The target is a DUF4160 domain-containing protein from Oscillatoriophycideae.

Target sequence: MPTVLREQGYRIVIYPNDHQPAHVHVLKAGGEIKVDISKLDEIQVIEVVKMKNKEALTALNLVIKNQKLLLSKWEEIHG

Starting nanobody binder, numbered sequentially along its chain: EVQLVESGGGLVQPGGSLRLSCTASGMIGVILRMGWYRQAPGNQRELAATIYGDGSTDYADSVKGRFTISRDKNTVYLQMNSLKPEDTAVYYCHLVAYLDVAARGDYWGQGTQVTVSS

Predicted starting complex, target first:
């Protein structure tokens, strides 16, 4: 199951066939933000598609708050 | 425009305490981390303490057990106990944040002097 976290109407997804560096997709409605989680001290936005700034910042905050869990899920799936 | 306003520095005797604060103002979307670096005369600026967006913390070995970092929204605090002369330095507030999803930034305060002396 690619969804690893659901929060506030957002889905955080890790696909089995995604490649390094460790990253997550955060989906809401028809929009998406892709976020590099590979470095604990340096979350980086990779791409934003059809997502307004306010929604994208909320998604980013969810990733930041859960970074350690998400990285653990990445390693469980890809590791 | 992001501004960092520091306060709480001063002169204190060895063994004393000080509490630094720093408030980040401006249009800040998401805080990745806030923290304190310090620079003593003749030395390079070094990390003292940082608090990350998930609430986790990291401390220099030289301050562990004596300093405590905490954050309330856009304000970061550094409680400094059992102060020693070697803690004498200018302490700089540090912010890493996304202002909007496309604008990641690294911001510094102007510094506040902490002097630990008899």
């Amino acid at each position: 199951m690619p969804t690893v976290l659901r929060e506030q109407g957002y889905r955080i997804v890790i696909y089995p066939n995604d490649h390094q560096p460790a990253h997550v997709h955060v989906l809401k409605a028809g929009g998406e933000i892709k976020v590099d989680i590979s470095k604990l001290d340096e979350i980086q936005v990779i791409e934003v598609v059809k997502m307004k700034n306010k929604e994208a910042l909320t998604a980013l905050n969810l990733v930041i708050k859960n970074q350690k869990l998400l990285l653990s899920k990445w390693e469980e799936i890809h590791g | 425009e992001v501004q960092l306003v520091e306060s709480g520095g001063g002169l204190v005797q060895p063994g004393g305490s000080l509490r630094l604060s720093c408030t980040a103002s401006g249009m800040i979307g998401v805080i990745l981390r806030m923290g304190w670096y310090r620079q003593a005369p003749g030395n390079q600026r070094e990390l003292a303490a940082t608090i990350y967006g998930d609430g986790s913390t990291d401390y220099a070995d030289s301050v562990k057990g004596r300093f405590t970092i905490s954050r309330d929204k856009n304000t970061v605090y550094l409680q400094m106990n059992s102060l020693k002369p070697e803690d004498t330095a200018v302490y700089y507030c540090h912010l890493v944040a996304y202002l909007d999803v496309a604008a990641r930034g690294d911001y510094w305060g102007q510094g506040t002097q902490v002097t630990v002396s008899s």

All structures and binding effects here come from prediction, not measurement.

## Candidate 1

Binder Val30 in CDR1 rests on the target's helical Leu57, Asn61 and Ile64; binder Asp54 in CDR2 touches target Lys65. Do valine 30 to alanine and aspartate 54 to serine impair binding?

Prediction: No, binding improves, and this becomes the reference. Ala30 meets target Leu60, Ser54 hydrogen-bonds to target Asp41, and the binder's Gly29 backbone bonds to target Asn61. Smaller side chains may let the loops settle closer, though neither edit is tested alone.

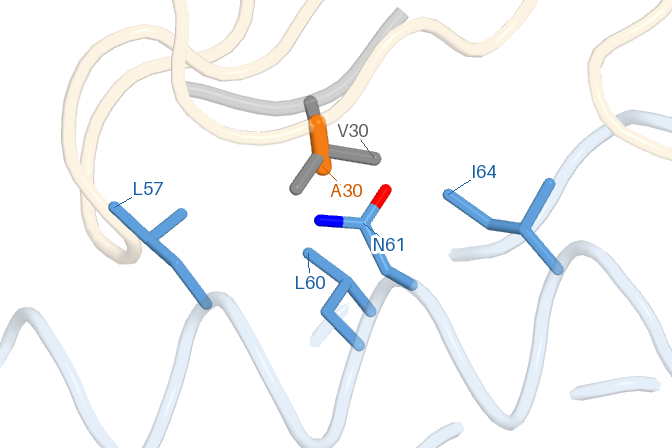
Valine 30 to alanine near target Leu57, Leu60, Asn61 and Ile64, with the old side chain gray, the new orange and target residues blue. Throughout, dashed lines are the polar contacts of just the one model drawn; a bond that most other predictions lack is treated as absent in the text.

## Candidate 2

Binder Ala30 touches target Leu60, and binder Tyr52 target Asp41. In CDR3, Val101 contacts the target's Val45, Val48, Ala56 and Asn53. Is a variant with alanine 30 to tyrosine, tyrosine 52 to arginine and valine 101 to phenylalanine worth pursuing?

Prediction: No, it binds far worse, with no reliable pose. Two added rings may crowd the interface.

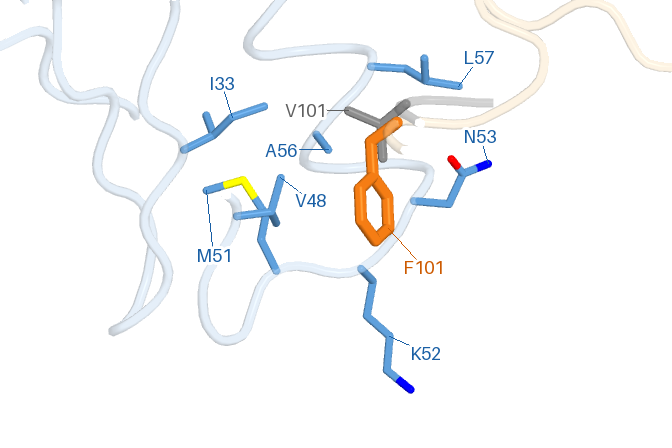
Valine 101 to phenylalanine near target Val48, Asn53, Ala56 and Leu57.

## Candidate 3

Binder Leu32 lies against target Ile43 and Ile64. Consider leucine 32 to tryptophan, tyrosine 52 to arginine and valine 101 to asparagine. Do they raise, lower or preserve binding?

Prediction: They lower it sharply, leaving the placement uncertain. Extra bulk at 32 and polarity at 101 may both suit these nonpolar surfaces poorly.

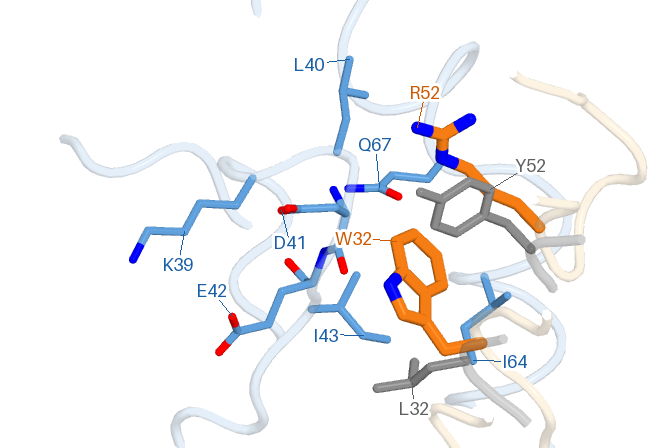
Leucine 32 to tryptophan and tyrosine 52 to arginine near target Asp41, Ile43 and Ile64.

## Candidate 4

The binder's Gly29 backbone hydrogen-bonds to target Asn61. What's the verdict on glycine 29 to serine?

Prediction: Unfavourable, with weaker binding. Ser29 keeps that bond and adds contact with target Leu57, so contacts do not explain the loss. The loop may need glycine's flexibility.

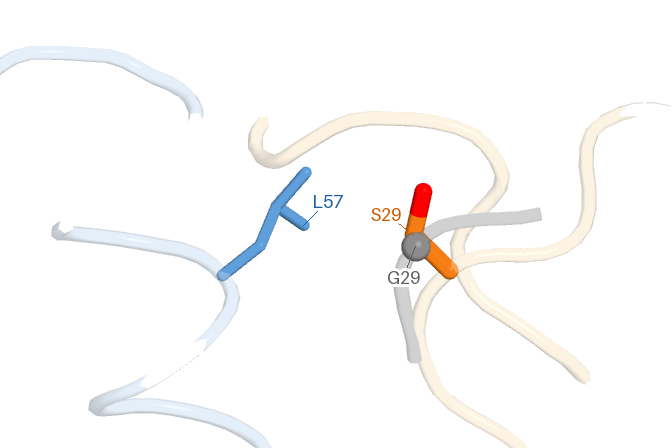
Glycine 29 to serine beside target Leu57.

## Candidate 5

Binder Tyr98 in CDR3 touches target Val45 and Leu60 and hydrogen-bonds to that valine's backbone. Does tyrosine 98 to tryptophan impair binding?

Prediction: No, it improves binding and gives a new reference. Trp98 covers target Ile43, Leu60 and Ile64, while binder Leu32 leaves Ile64. The broader ring probably fills this hydrophobic patch well enough to outweigh the lost hydrogen bond.

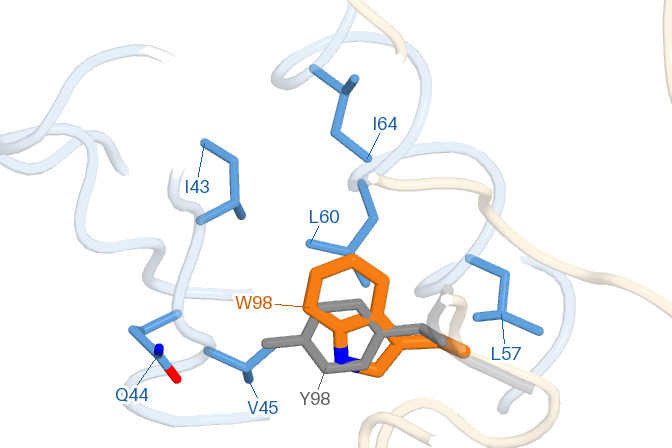
Tyrosine 98 to tryptophan among target Ile43, Val45, Leu60 and Ile64.

## Candidate 6

Binder Ser54 bonds to target Asp41, binder Leu99 grazes target Asn53 and Leu57, and binder Ala102 has no steady partner. Is combining serine 54 to asparagine, leucine 99 to glutamine and alanine 102 to leucine worthwhile?

Prediction: Yes, it binds better, and all three carry forward. Asn54 hydrogen-bonds to the target's Leu40 backbone and Gln67, Gln99's backbone bonds to target Asn53, and Leu102 reaches target Val48. Together these apparently outweigh losing binder Arg33's salt bridge to target Glu42 and binder Val101's contacts with target Val45 and Val48.

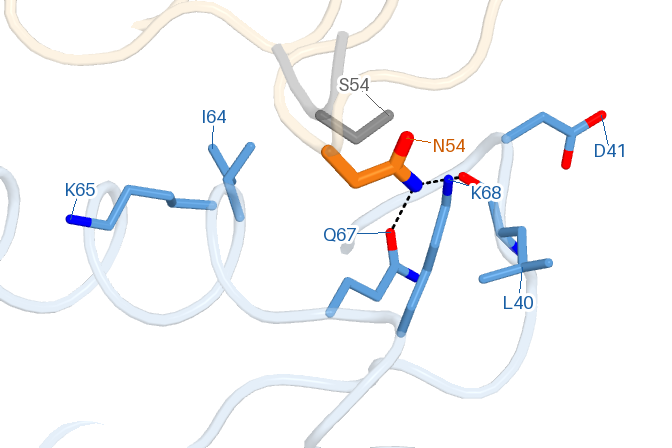
Serine 54 to asparagine near target Leu40, Asp41 and Gln67.

## Candidate 7

Binder Gly29 bonds to target Asn61, and binder Leu32 touches target Ile43. Binder Val101 sits on target Ala56 and Leu57, its backbone bonded to Asn53. Consider glycine 29 to valine, leucine 32 to glutamate and valine 101 to threonine. Does binding rise, fall or hold?

Prediction: It falls steeply, and the pose changes. Val29 meets target Leu57 and Leu60, Glu32 meets target Val45, and Thr101 loses steady contact. Putting charge on a hydrophobic surface may contribute.

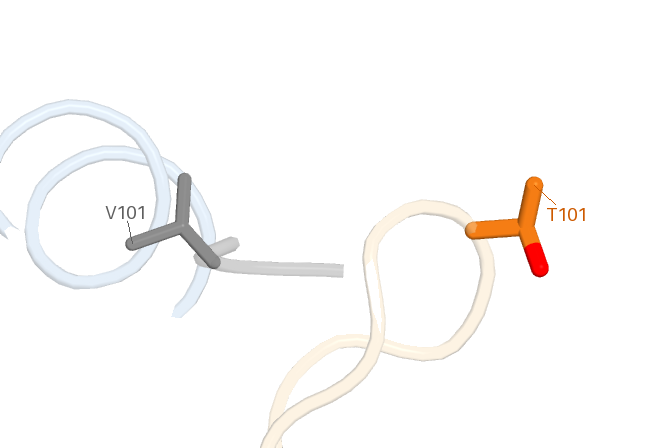
Valine 101 to threonine in superimposed models, with no target residue close enough to draw.

## Candidate 8

Binder Ser56 in CDR2 hydrogen-bonds to target Lys68; binder Ile28 and Thr57 make no lasting contact. What's the verdict on isoleucine 28 to threonine, serine 56 to arginine and threonine 57 to isoleucine?

Prediction: Favourable: binding improves, and this becomes the reference. Arg56 lies against target Asp41, while the other two remain unengaged. Positive charge plausibly suits that acidic loop, but its share of the gain is unknown.

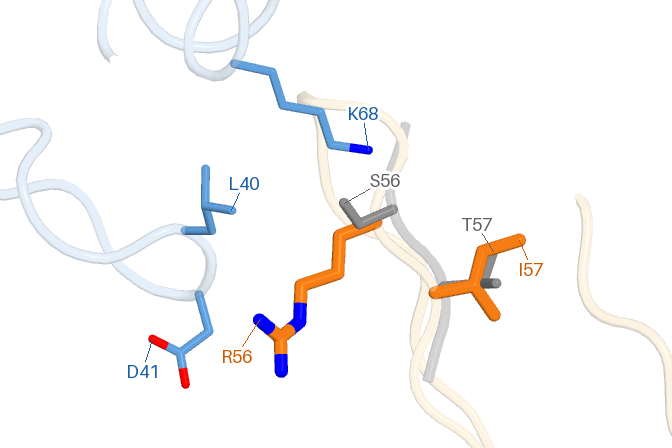
Serine 56 to arginine and threonine 57 to isoleucine near target Leu40, Asp41 and Lys68.

## Candidate 9

Binder Ala30 now touches target Leu60 and Asn61, while binder Leu32 and Arg56 touch target Ile43 and Asp41, respectively. Do alanine 30 to valine, leucine 32 to asparagine and arginine 56 to asparagine impair binding?

Prediction: Yes, binding weakens. Val30 trades target Leu60 for Leu57, Asn32 only brushes target Asp41 and Ile43, and Asn56 bonds to target Lys68. Binder Arg104 loses its salt bridge to target Glu42. Poorer packing and charge pairing may both matter.

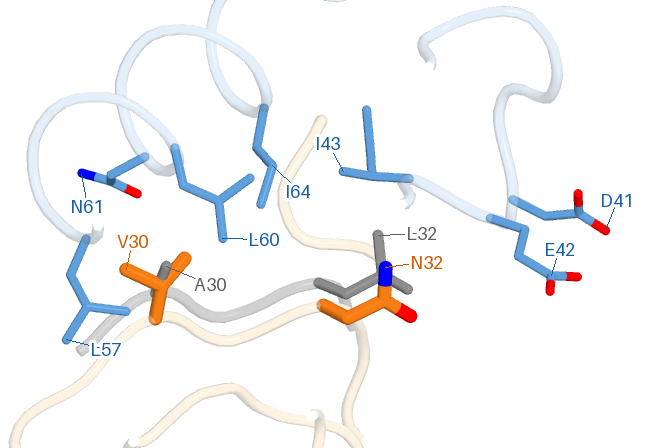
Alanine 30 to valine and leucine 32 to asparagine near target Ile43, Leu57, Leu60 and Asn61.

## Candidate 10

Binder Arg56 and Arg104 engage target Asp41 and Glu42, and the binder's Gln99 backbone bonds to target Asn53. Is a variant with arginine 56 to glutamine, glutamine 99 to alanine and arginine 104 to asparagine worth pursuing?

Prediction: No, it binds much worse and has no dependable pose. Removing two positive charges facing the acidic loop is a plausible cause.

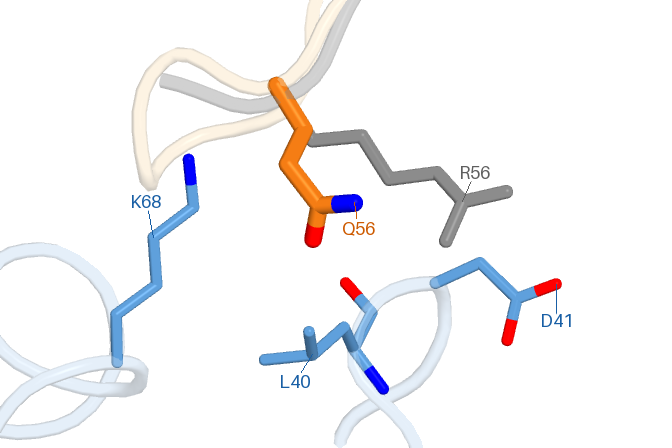
Arginine 56 to glutamine, overlaid on the reference pose near target Leu40, Asp41 and Lys68.

## Candidate 11

Binder Ala30 and, faintly, Ile31 touch the target helix around Asn61; binder Tyr52 rests on target Asp41. Consider alanine 30 to methionine, isoleucine 31 to leucine and tyrosine 52 to serine. Do they raise, lower or preserve binding?

Prediction: They lower it greatly, and no convincing pose emerges. Methionine may crowd the helix while serine leaves a gap.

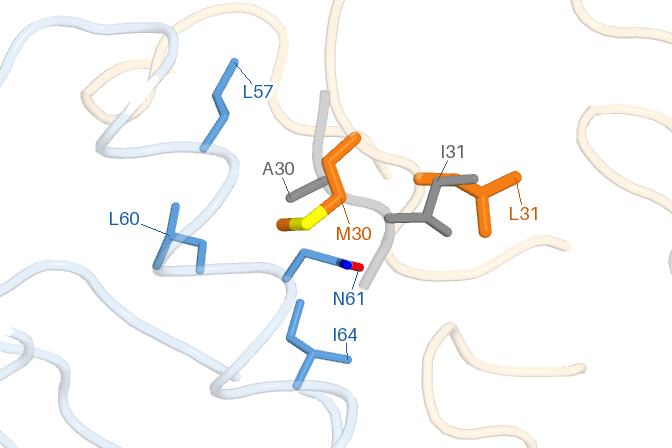
Alanine 30 to methionine and isoleucine 31 to leucine near target Leu57, Leu60, Asn61 and Ile64.

## Candidate 12

Binder Tyr52 still leans on target Asp41. What's the verdict on tyrosine 52 to arginine alone?

Prediction: Unfavourable, as binding drops. Arg52 keeps that contact but binder Arg56 loses it, while binder Arg33 and Arg104 gain bonds to the target backbone. The neighbouring arginines may compete for one aspartate.

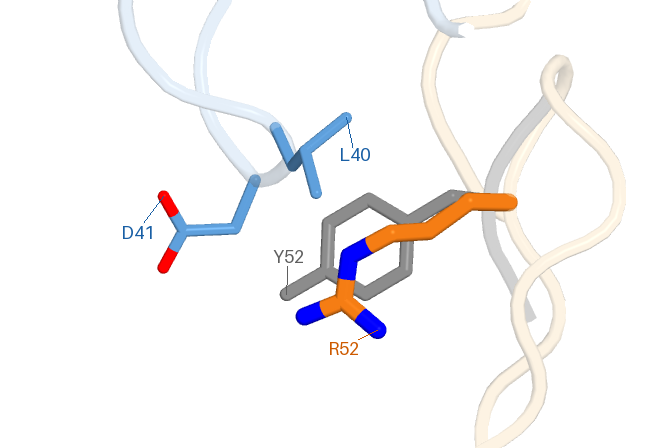
Tyrosine 52 to arginine beside target Leu40 and Asp41.

## Candidate 13

Binder Arg33 skims target Asp41 and Glu42, binder Gly55 skims target Lys68, and binder Val101 contacts target Asn53, Ala56 and Leu57. Do arginine 33 to tryptophan, glycine 55 to valine and valine 101 to glycine impair binding?

Prediction: Yes, severely, and the binder docks differently. Trp33 lands on target Val45 and Leu60, while Val55 and Gly101 lack steady partners. The new ring may draw the binder away from a weakened CDR3 anchor.

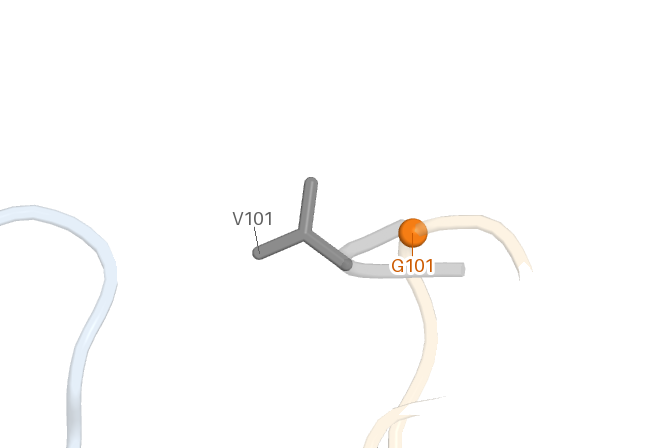
Valine 101 to glycine in superimposed models, with no target residue near enough to draw.

## Candidate 14

Binder Ile31 grazes target Asn61 and Ile64, as binder Gly55 does target Lys68. Are isoleucine 31 to aspartate and glycine 55 to arginine worth pursuing?

Prediction: No, binding is far weaker. Asp31 brushes target Ile64, and Arg55 finds no steady partner. Binder Arg56 gains a salt bridge to target Asp41, but binder Asn54 loses its bond to target Leu40. These modest shifts hardly explain the drop; the loops may be strained.

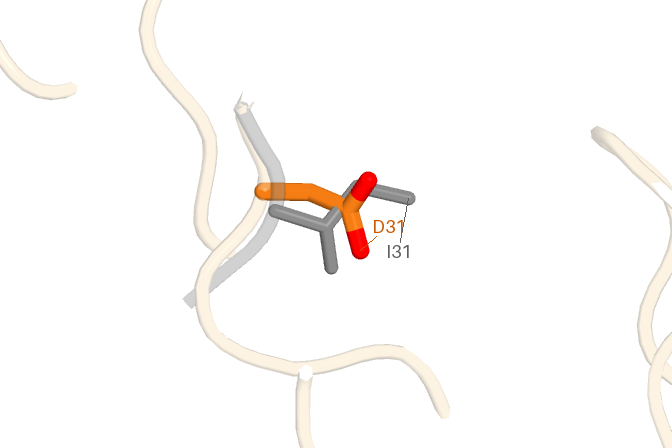
Isoleucine 31 to aspartate, with no target residue within drawing range.

## Candidate 15

Binder Gly55 lies near target Lys68, and binder Arg56 on target Asp41. Consider glycine 55 to aspartate and arginine 56 to tyrosine. Does binding rise, fall or hold?

Prediction: It falls. Both new residues only graze target Lys68, Tyr56 also skims target Asp41, and binder Ala30 leaves target Asn61. A more negative CDR2 probably suits the acidic loop less well.

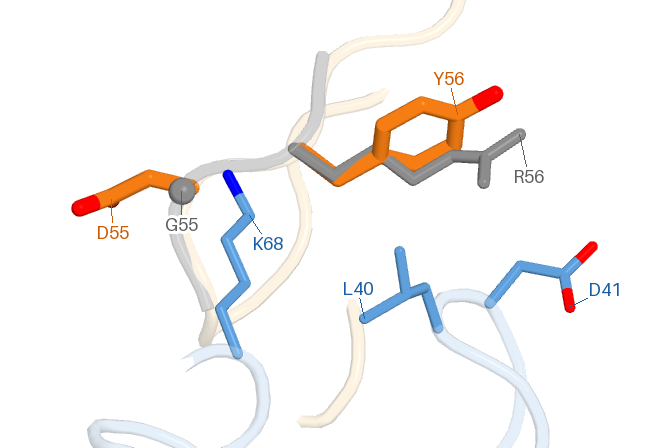
Glycine 55 to aspartate and arginine 56 to tyrosine near target Leu40, Asp41 and Lys68.

## Candidate 16

Binder Leu32 touches target Ile43, and binder Gly55 just reaches target Lys68. What's the verdict on leucine 32 to phenylalanine with glycine 55 to tryptophan?

Prediction: Unfavourable, with reduced binding. Phe32 spreads over target Asp41, Glu42, Ile43 and Ile64, while Trp55 stays unengaged. Binder Asn54 loses both hydrogen bonds, and binder Ala30 leaves target Asn61. The added bulk may displace useful neighbours.

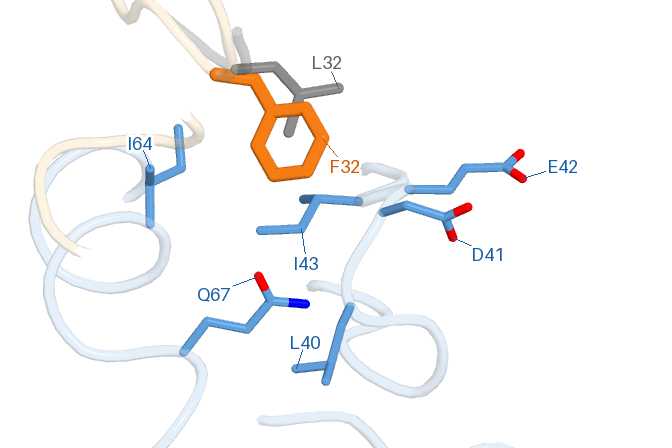
Leucine 32 to phenylalanine among target Asp41, Glu42, Ile43 and Ile64.

## Candidate 17

Binder Gly29 grazes target Leu57, binder Ala30 touches target Leu60 and Asn61, and binder Val101 contacts target Asn53, Ala56 and Leu57. Do glycine 29 to leucine, alanine 30 to threonine and valine 101 to glutamine impair binding?

Prediction: Yes, greatly. Thr30 adds a bond to the target's Leu57 backbone, but Leu29 disengages and Gln101 scarcely reaches target Asn53, which also loses its bond to binder Gln99. Binder Leu102 takes over Val101's packing, suggesting that CDR3 slips.

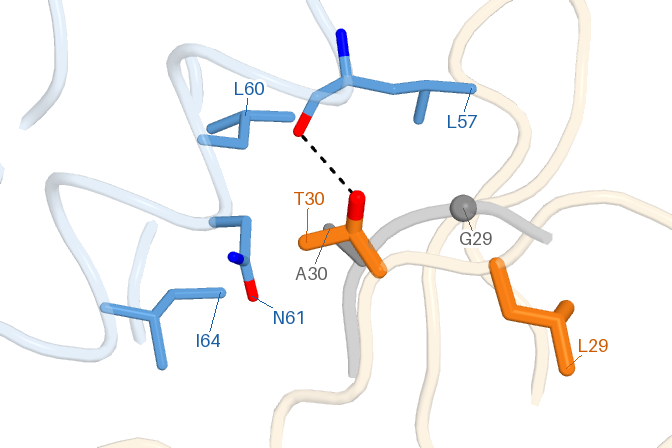
Glycine 29 to leucine and alanine 30 to threonine near target Leu57, Leu60, Asn61 and Ile64.

## What the predictions favor

Candidate 8, which includes the edits of candidates 1, 5 and 6, is best overall. It has a confidently modelled interface and is predicted to bind far better than the start.

Its sequence: EVQLVESGGGLVQPGGSLRLSCTASGMTGAILRMGWYRQAPGNQRELAATIYGNGRIDYADSVKGRFTISRDKNTVYLQMNSLKPEDTAVYYCHLVAWQDVLARGDYWGQGTQVTVSS

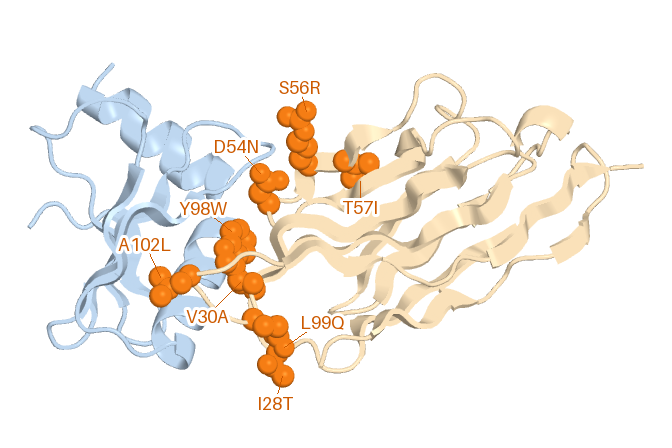
The final complex, with the target pale blue, the binder pale orange and side chains that differ from the start as orange spheres.

The predictions favor hydrophobic cover for the target's nonpolar surface. Binder Trp98, the only gain traced to a single edit, spans target Ile43, Leu60 and Ile64. It is supported by a small Ala30 and the mid-sized Leu32, Val101 and Leu102.

Around that core, they favor binder Tyr52 and Arg56 at target Asp41, binder Arg104 paired with target Glu42, and binder Asn54 hydrogen-bonded to target Leu40 and Gln67. The binder's backbone at 99 and 101 holds target Asn53.

They disfavor serine at binder position 29 and arginine at 52, each tested alone. Combined edits also argue, less firmly, against enlarging Ala30, putting bulky or polar residues at 32, replacing Gly55 or Val101, and removing the arginines that face the acidic loop.